# Point mutations in a nanobody against a nucleotidyltransferase domain protein

The target was the polymerase beta nucleotidyltransferase domain-containing protein from Hyphomicrobiales.

Target sequence: MQALFETEERRFADILAAVKECASLFGDKVVAAWIFGSVARGEDNATSDLDVALIADAPDIETIQNESIDFLTAKGEELSFSPSISTLSIADLKRLRQSDDPLWQAFLNEGLVVFGLRPESITM

Starting nanobody, numbered sequentially along its chain: QLQLVESGGGLVQAGGSLRLSCTASGSKGTMGWFRQGPGKEREFVAVILSFTGATLYVDSVKGRFTISRDNAKNTLYLQMNSLKSEDTAVYYCAARASPGSYKYYWGKGTRVTVSS

Here is the predicted structure of the unmutated complex.
Amino acid sequence: MQALFETEERRFADILAAVKECASLFGDKVVAAWIFGSVARGEDNATSDLDVALIADAPDIETIQNESIDFLTAKGEELSFSPSISTLSIADLKRLRQSDDPLWQAFLNEGLVVFGLRPESITM
Amino acid sequence: QLQLVESGGGLVQAGGSLRLSCTASGSKGTMGWFRQGPGKEREFVAVILSFTGATLYVDSVKGRFTISRDNAKNTLYLQMNSLKSEDTAVYYCAARASPGSYKYYWGKGTRVTVSS
Repeated sequence: MQALFETEERRFADILAAVKECASLFGDKVVAAWIFGSVARGEDNATSDLDVALIADAPDIETIQNESIDFLTAKGEELSFSPSISTLSIADLKRLRQSDDPLWQAFLNEGLVVFGLRPESITM
Repeated sequence: QLQLVESGGGLVQAGGSLRLSCTASGSKGTMGWFRQGPGKEREFVAVILSFTGATLYVDSVKGRFTISRDNAKNTLYLQMNSLKSEDTAVYYCAARASPGSYKYYWGKGTRVTVSS
């Protein structure tokens, strides 16, 4: 039987490592990975998804989306999380910034950078 | 559309080995093995990604199970060594039709029973 608090700290560290590993599998095609939403705000519960943003080259978006879902779903079975992945191009990100979209604000204000560049660095 | 047929299940003593096969006509995407033990939810066992070529295993089977794929035969394998009673389950093959396809297709499963 594992101690609850020690298990949760280790599990969260392993979740961050899994997201970083996922992003790195794609080489230079993924330039950033961020955790956002309730987990990033510390407001998550047992039913909360792990919201992950991947910033990637436009031609590969659908393939990267599917393969990252496959990777992180497998990690989530062992680490008890449910991934919710949004794979975006740099152009998508710039559009969100230009429209001041709530998703852009979430990335800026609460995004935990797990891999690569910060949101403001990409959109400059 | 994508048809998956598993085989190779059976009864085996703890410490033994089995090799599962899954024929998956037309799959070019991710393929994997999942299992459902008595009274449990279906859980991930192993996957092989088509775009990156990466393989991933649940921790409880690492070092004991090996996933592989023969693309010429459209066949996915799971070599299971050093079997334990907790490996007792129905094993399901799953596959995406292509890397860009969202949908997973599932086989009907093959039963593995590990006796002590």

All structures and outcomes described here were computed predictions, and none was measured.

1. The mutation p.Tyr104Ala removed an aromatic ring from the binder's CDR3 loop. The starting design, which served as the baseline, had no reliable pose from which to read contacts. The variant looked like a worse binder than the baseline in the prediction. Its pose was also uncertain, leaving the loss unexplained, and Tyr104 was kept.

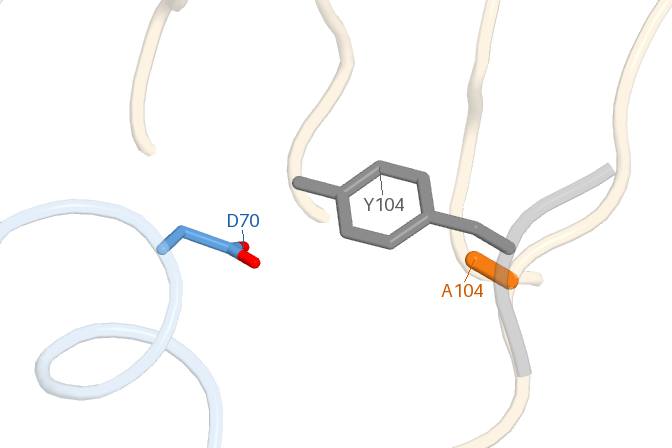
The p.Tyr104Ala site with target Asp70, showing the old side chain in gray, the new in orange and the target in blue. Dashes in these pictures mark polar contacts in a single prediction; the text goes by what most predictions agree on, which may be fewer bonds.

2. Also in CDR3, p.Gly100Ser replaced a glycine whose contacts were likewise unknown. Predicted affinity was higher, and the variant became the baseline. A defined pose appeared, with a backbone hydrogen bond between binder Ser100 and target Asn66. Serine allows fewer backbone conformations than glycine and may have steadied the loop.

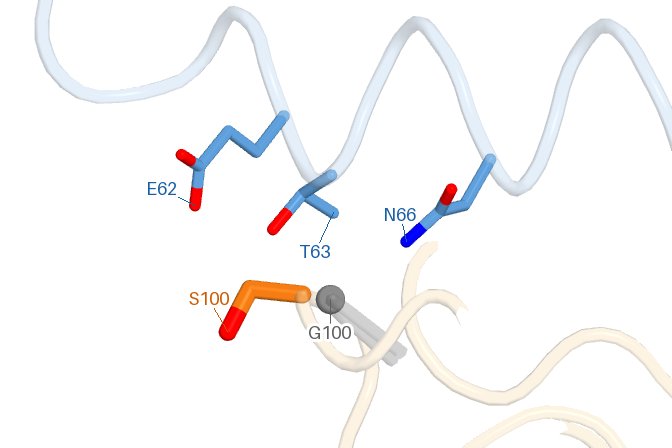
The p.Gly100Ser site with target Glu62, Thr63 and Asn66.

3. Just beyond the CDR2 loop, p.Leu56Tyr replaced a leucine that rested against Phe71 and Ala74 on a target helix. The variant was predicted to perform far worse than the baseline. No reliable pose remained, suggesting that the larger, rigid side chain fitted this hydrophobic patch poorly.

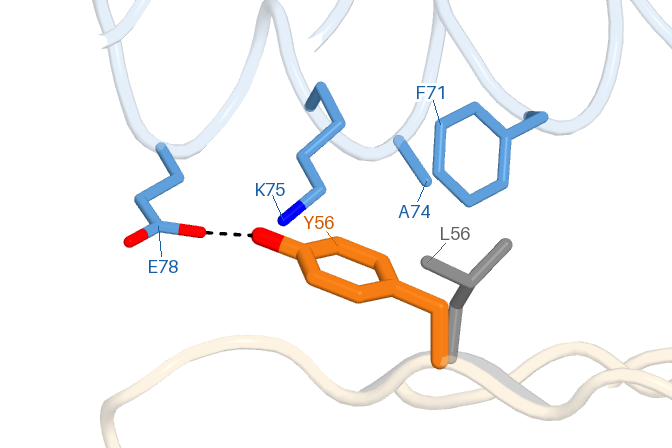
The p.Leu56Tyr site with target Phe71, Ala74, Lys75 and Glu78.

4. The mutation p.Leu56Phe offered the same patch a ring without a hydroxyl. With this change, the nanobody was expected to bind far worse. The pose was again uncertain, which pointed to ring shape more than polarity as the difficulty. Binder Leu56 stayed.

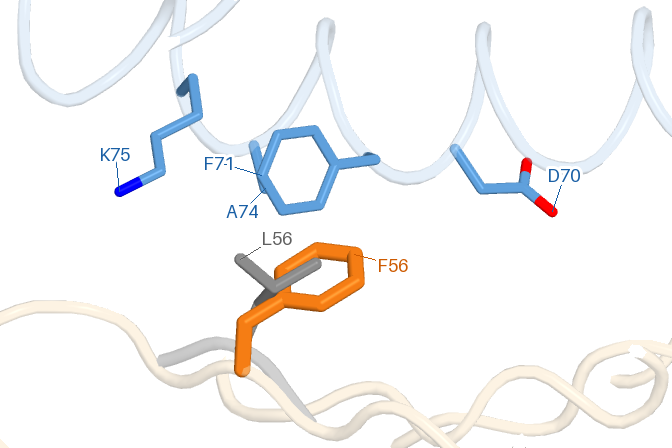
The p.Leu56Phe site with target Asp70, Phe71, Ala74 and Lys75.

5. In CDR3, p.Arg96Ser removed an arginine that formed a salt bridge with target Asp70, lay against target Asn66 and hydrogen-bonded to that residue's backbone. The binder ended up with far weaker predicted binding. It could not be placed reliably, probably because serine had neither the reach nor the charge for those interactions.

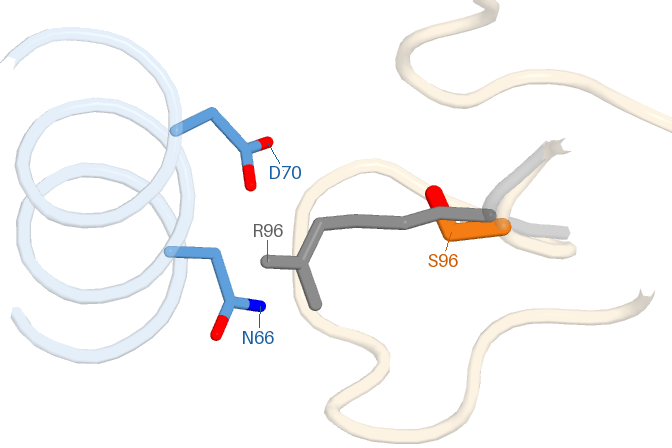
The p.Arg96Ser variant laid onto the baseline pose, with target Asn66 and Asp70.

6. Further along CDR3, p.Tyr102Arg replaced a ring that leaned on target Asn66. The modelled variant looked like a better binder and became the baseline. The arginine only grazed target Glu62 and Asn66, so direct contacts did not explain the gain. A flexible polar side chain may have suited this edge of the interface better than a ring.

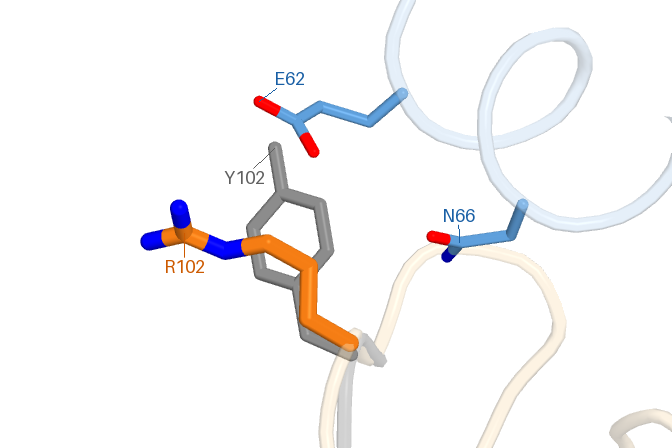
The p.Tyr102Arg site with target Glu62 and Asn66.

7. In CDR2, p.Thr52Ala shortened a threonine that touched target Leu25 and Phe26 and made side-chain and backbone hydrogen bonds to target Glu67. Predicted affinity was far higher, and the mutation was carried forward. Alanine kept the packing and the backbone bond. Binder Phe44 and Asp59 gained backbone hydrogen bonds with target Glu77 and Glu78, respectively, and binder Phe51 exchanged packing against target Glu67 for Asp60. Binder Ser50 lost a hydrogen bond to target Glu67, and binder Ala54 left target Leu25. The smaller residue apparently let the whole nanobody settle differently.

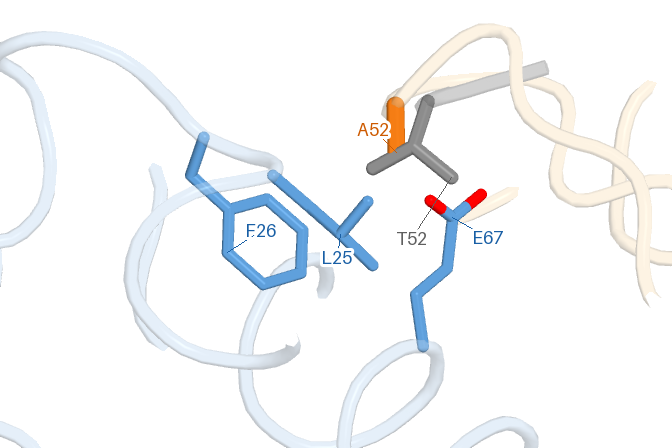
The p.Thr52Ala site with target Leu25, Phe26 and Glu67.

8. The mutation p.Arg102Gln removed the charge from a side chain that only brushed target Asn66. The variant was predicted to perform on par with the baseline, and arginine was retained. Glutamine made the same marginal contact, suggesting that positive charge mattered little here.

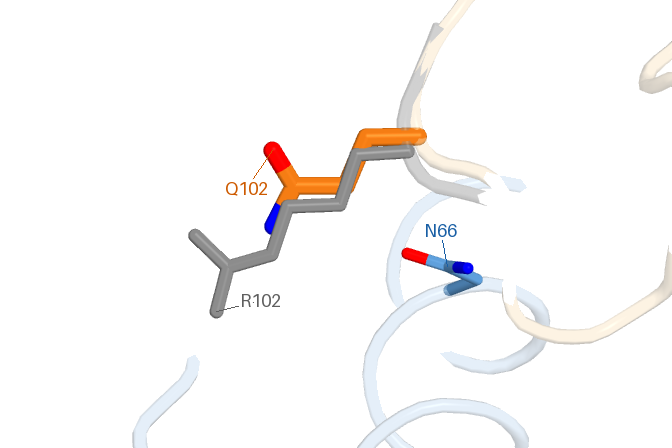
The p.Arg102Gln site with target Asn66.

9. In CDR1, p.Thr30Tyr replaced a threonine that sat against target Asp70 and hydrogen-bonded to it. With this change, the nanobody was expected to bind far worse. No dependable pose emerged, and the ring was probably too large for the space beside the target helix.

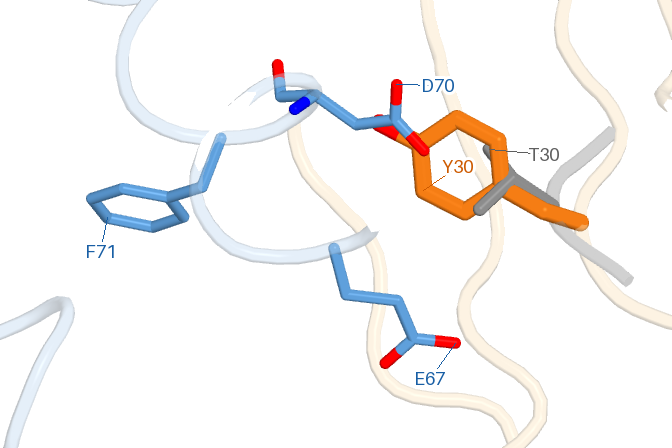
The p.Thr30Tyr variant laid onto the baseline pose, with target Glu67, Asp70 and Phe71.

10. The mutation p.Ala52Arg put a long, charged side chain where alanine met target Leu25 and Phe26 and made a backbone bond to Glu67. The binder ended up with far weaker predicted binding. Arginine merely skimmed target Ser24, Leu25 and Gly27. Binder Thr30 and Ser50 gained hydrogen bonds to target Glu67, and binder Lys62 a salt bridge to target Glu78, but the three contacts acquired with alanine disappeared. Bulk seemed to have unseated the binder.

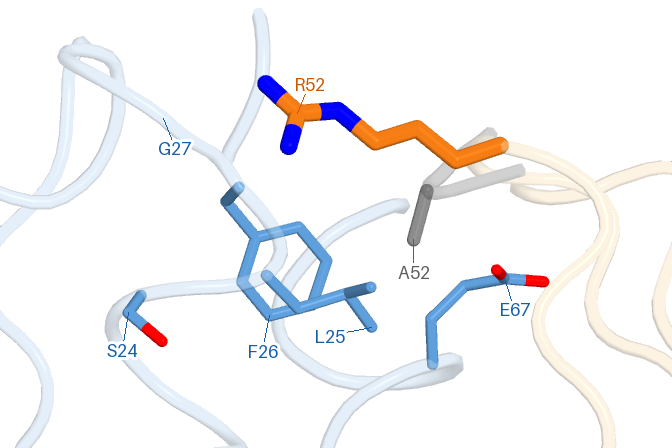
The p.Ala52Arg site with target Ser24, Leu25, Phe26, Gly27 and Glu67.

11. The mutation p.Thr30Asn substituted an amide for the small hydroxyl-bearing side chain that engaged target Asp70. The modelled variant looked like a far worse binder than the baseline. Asparagine hydrogen-bonded to target Glu67 and Asp70, and binder Phe51 gained packing against Glu67. However, position 30 no longer packed against Asp70, binder Ala52 lost target Phe26, and binder Arg96 lost its bond to the target Asn66 backbone. The extra hydrogen bond apparently came at the expense of close fit.

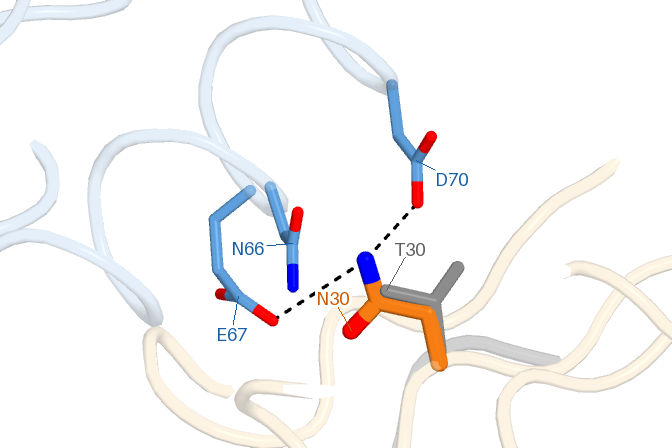
The p.Thr30Asn site with target Asn66, Glu67 and Asp70.

12. In CDR3, p.Ser100Asn altered a residue joined to target Asn66 by a backbone hydrogen bond. Predicted affinity was similar to that of the baseline, and serine stayed. Asparagine preserved the bond, consistent with a position where backbone conformation counted for more than side-chain identity.

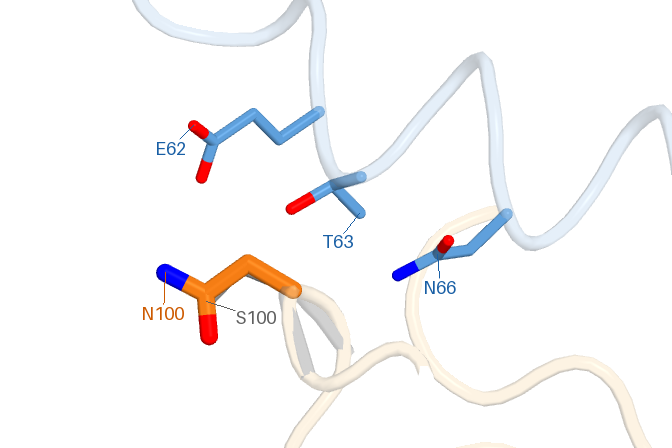
The p.Ser100Asn site with target Glu62, Thr63 and Asn66.

13. The mutation p.Ala52Phe added a ring to the methyl group facing target Leu25 and Phe26. The variant was predicted to perform far worse than the baseline. It had no reliable pose, suggesting that hydrophobic character could not compensate for excess size.

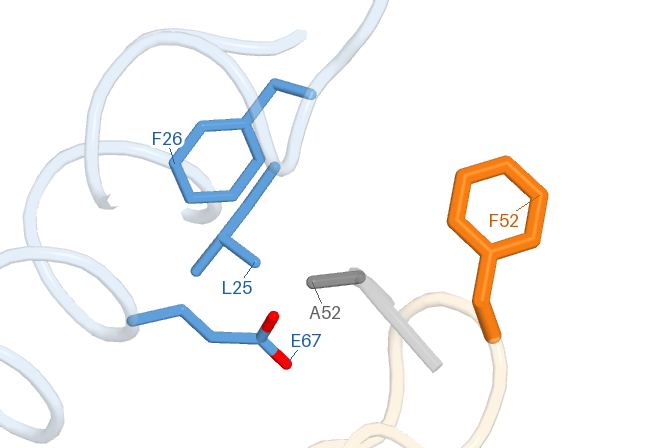
The p.Ala52Phe variant laid onto the baseline pose, with target Leu25, Phe26 and Glu67.

14. In CDR2, p.Leu49Asn replaced a leucine lying against target Glu67 and Phe71. With this change, the nanobody was expected to bind far worse. Its placement became uncertain. An amide of roughly similar size was probably a poor substitute for hydrocarbon against the target's aromatic ring.

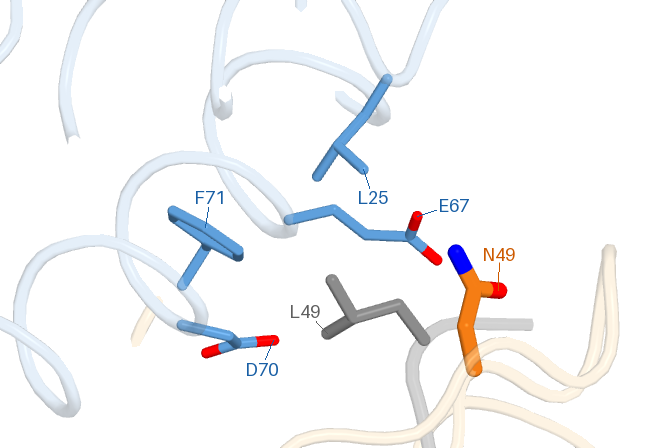
The p.Leu49Asn variant laid onto the baseline pose, with target Leu25, Glu67, Asp70 and Phe71.

15. The mutation p.Leu49Asp brought a carboxylate to that same contact with target Glu67 and Phe71. The binder ended up with far weaker predicted binding and no defined pose. Repulsion from target Glu67 and Asp70 may have compounded the loss of nonpolar packing.

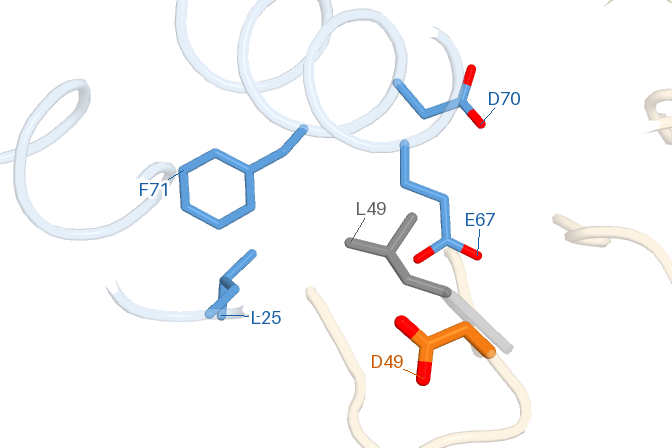
The p.Leu49Asp variant laid onto the baseline pose, with target Leu25, Glu67, Asp70 and Phe71.

16. The mutation p.Ala52Tyr placed a phenol where alanine contacted target Leu25, Phe26 and Glu67. The modelled variant looked like a far worse binder than the baseline. Tyrosine kept only the Leu25 contact. Binder Thr30 and Ser50 gained hydrogen bonds to target Glu67, but binder Phe51 lost target Asp60, and binder Asp59 its backbone bond with target Glu78. The resemblance to the arginine variant again implicated size.

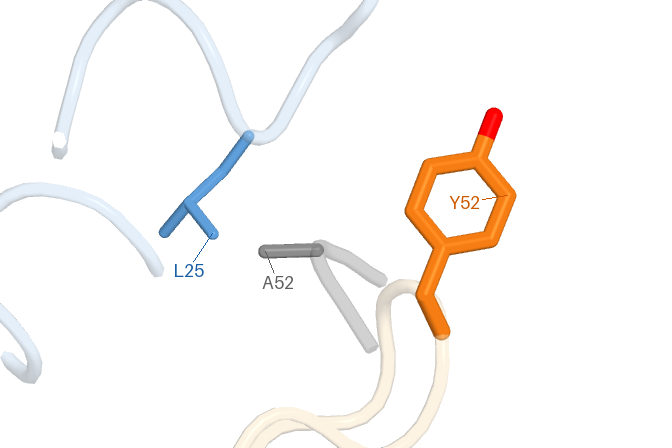
The p.Ala52Tyr site with target Leu25, the baseline binder laid onto the variant's pose.

17. The mutation p.Leu49Thr put a shorter, beta-branched residue in place of the leucine touching target Glu67 and Phe71. Predicted affinity was far lower than that of the baseline. No trustworthy pose was found, and threonine presumably offered too little nonpolar reach.

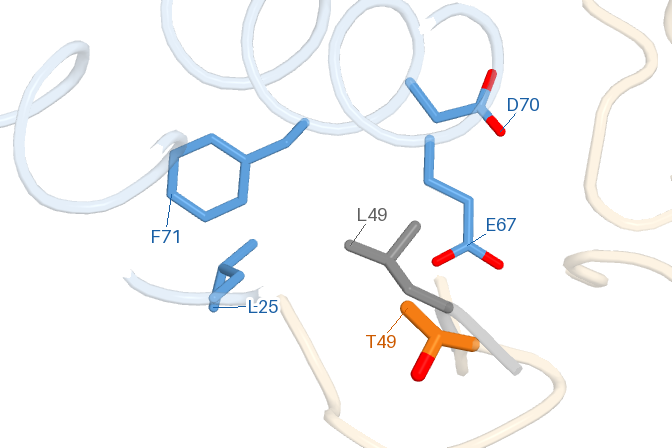
The p.Leu49Thr variant laid onto the baseline pose, with target Leu25, Glu67, Asp70 and Phe71.

18. The mutation p.Leu56Trp introduced an indole where leucine spanned target Phe71 and Ala74. The variant was predicted to perform far worse than the baseline. Tryptophan still touched Phe71 but lost Ala74, supporting the inference that this patch accommodated a compact aliphatic group better than a ring.

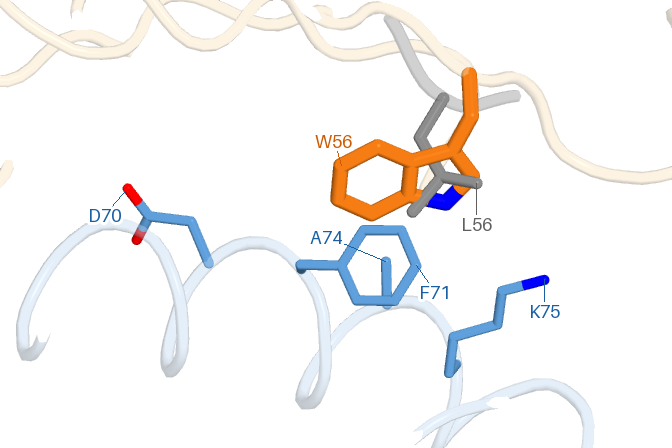
The p.Leu56Trp site with target Asp70, Phe71, Ala74 and Lys75.

The best design combined p.Thr52Ala, p.Gly100Ser and p.Tyr102Arg. It had a confidently modelled interface and was predicted to bind far better than the start.

Final sequence: QLQLVESGGGLVQAGGSLRLSCTASGSKGTMGWFRQGPGKEREFVAVILSFAGATLYVDSVKGRFTISRDNAKNTLYLQMNSLKSEDTAVYYCAARASPSSRKYYWGKGTRVTVSS

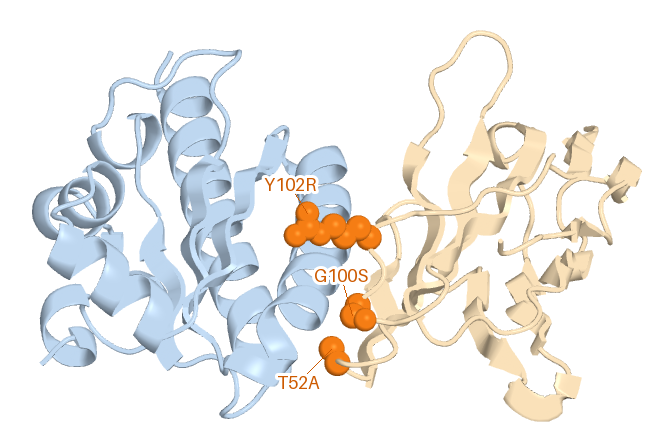
The final complex, with the target in pale blue, the binder in pale orange and the side chains that differ from the start as orange spheres.

Overall, the predictions favored a binder that matched both the polar and the nonpolar parts of the target helix running from Glu62 to Glu78. Target Asp70 was held by the binder's small Thr30, cationic Arg96 and phenolic Tyr104, while target Asn66 made backbone hydrogen bonds with binder residues 99 to 101. Binder Leu49 and Leu56 covered target Phe71, Phe51 and Ala52 met the patch around target Phe26, and Phe44, Val58 and Asp59 reached the target helix between Ala74 and Glu78.

In the binder, the predictions favored leucine at 49 and 56, threonine at 30, arginine at 96, tyrosine at 104 and a side chain as small as alanine at 52. Serine or asparagine served at 100, and arginine or glutamine at 102. They disfavored added bulk at 30 and 52, polar residues at 49, aromatic rings at 56, truncation at 96 or 104, and glycine at 100.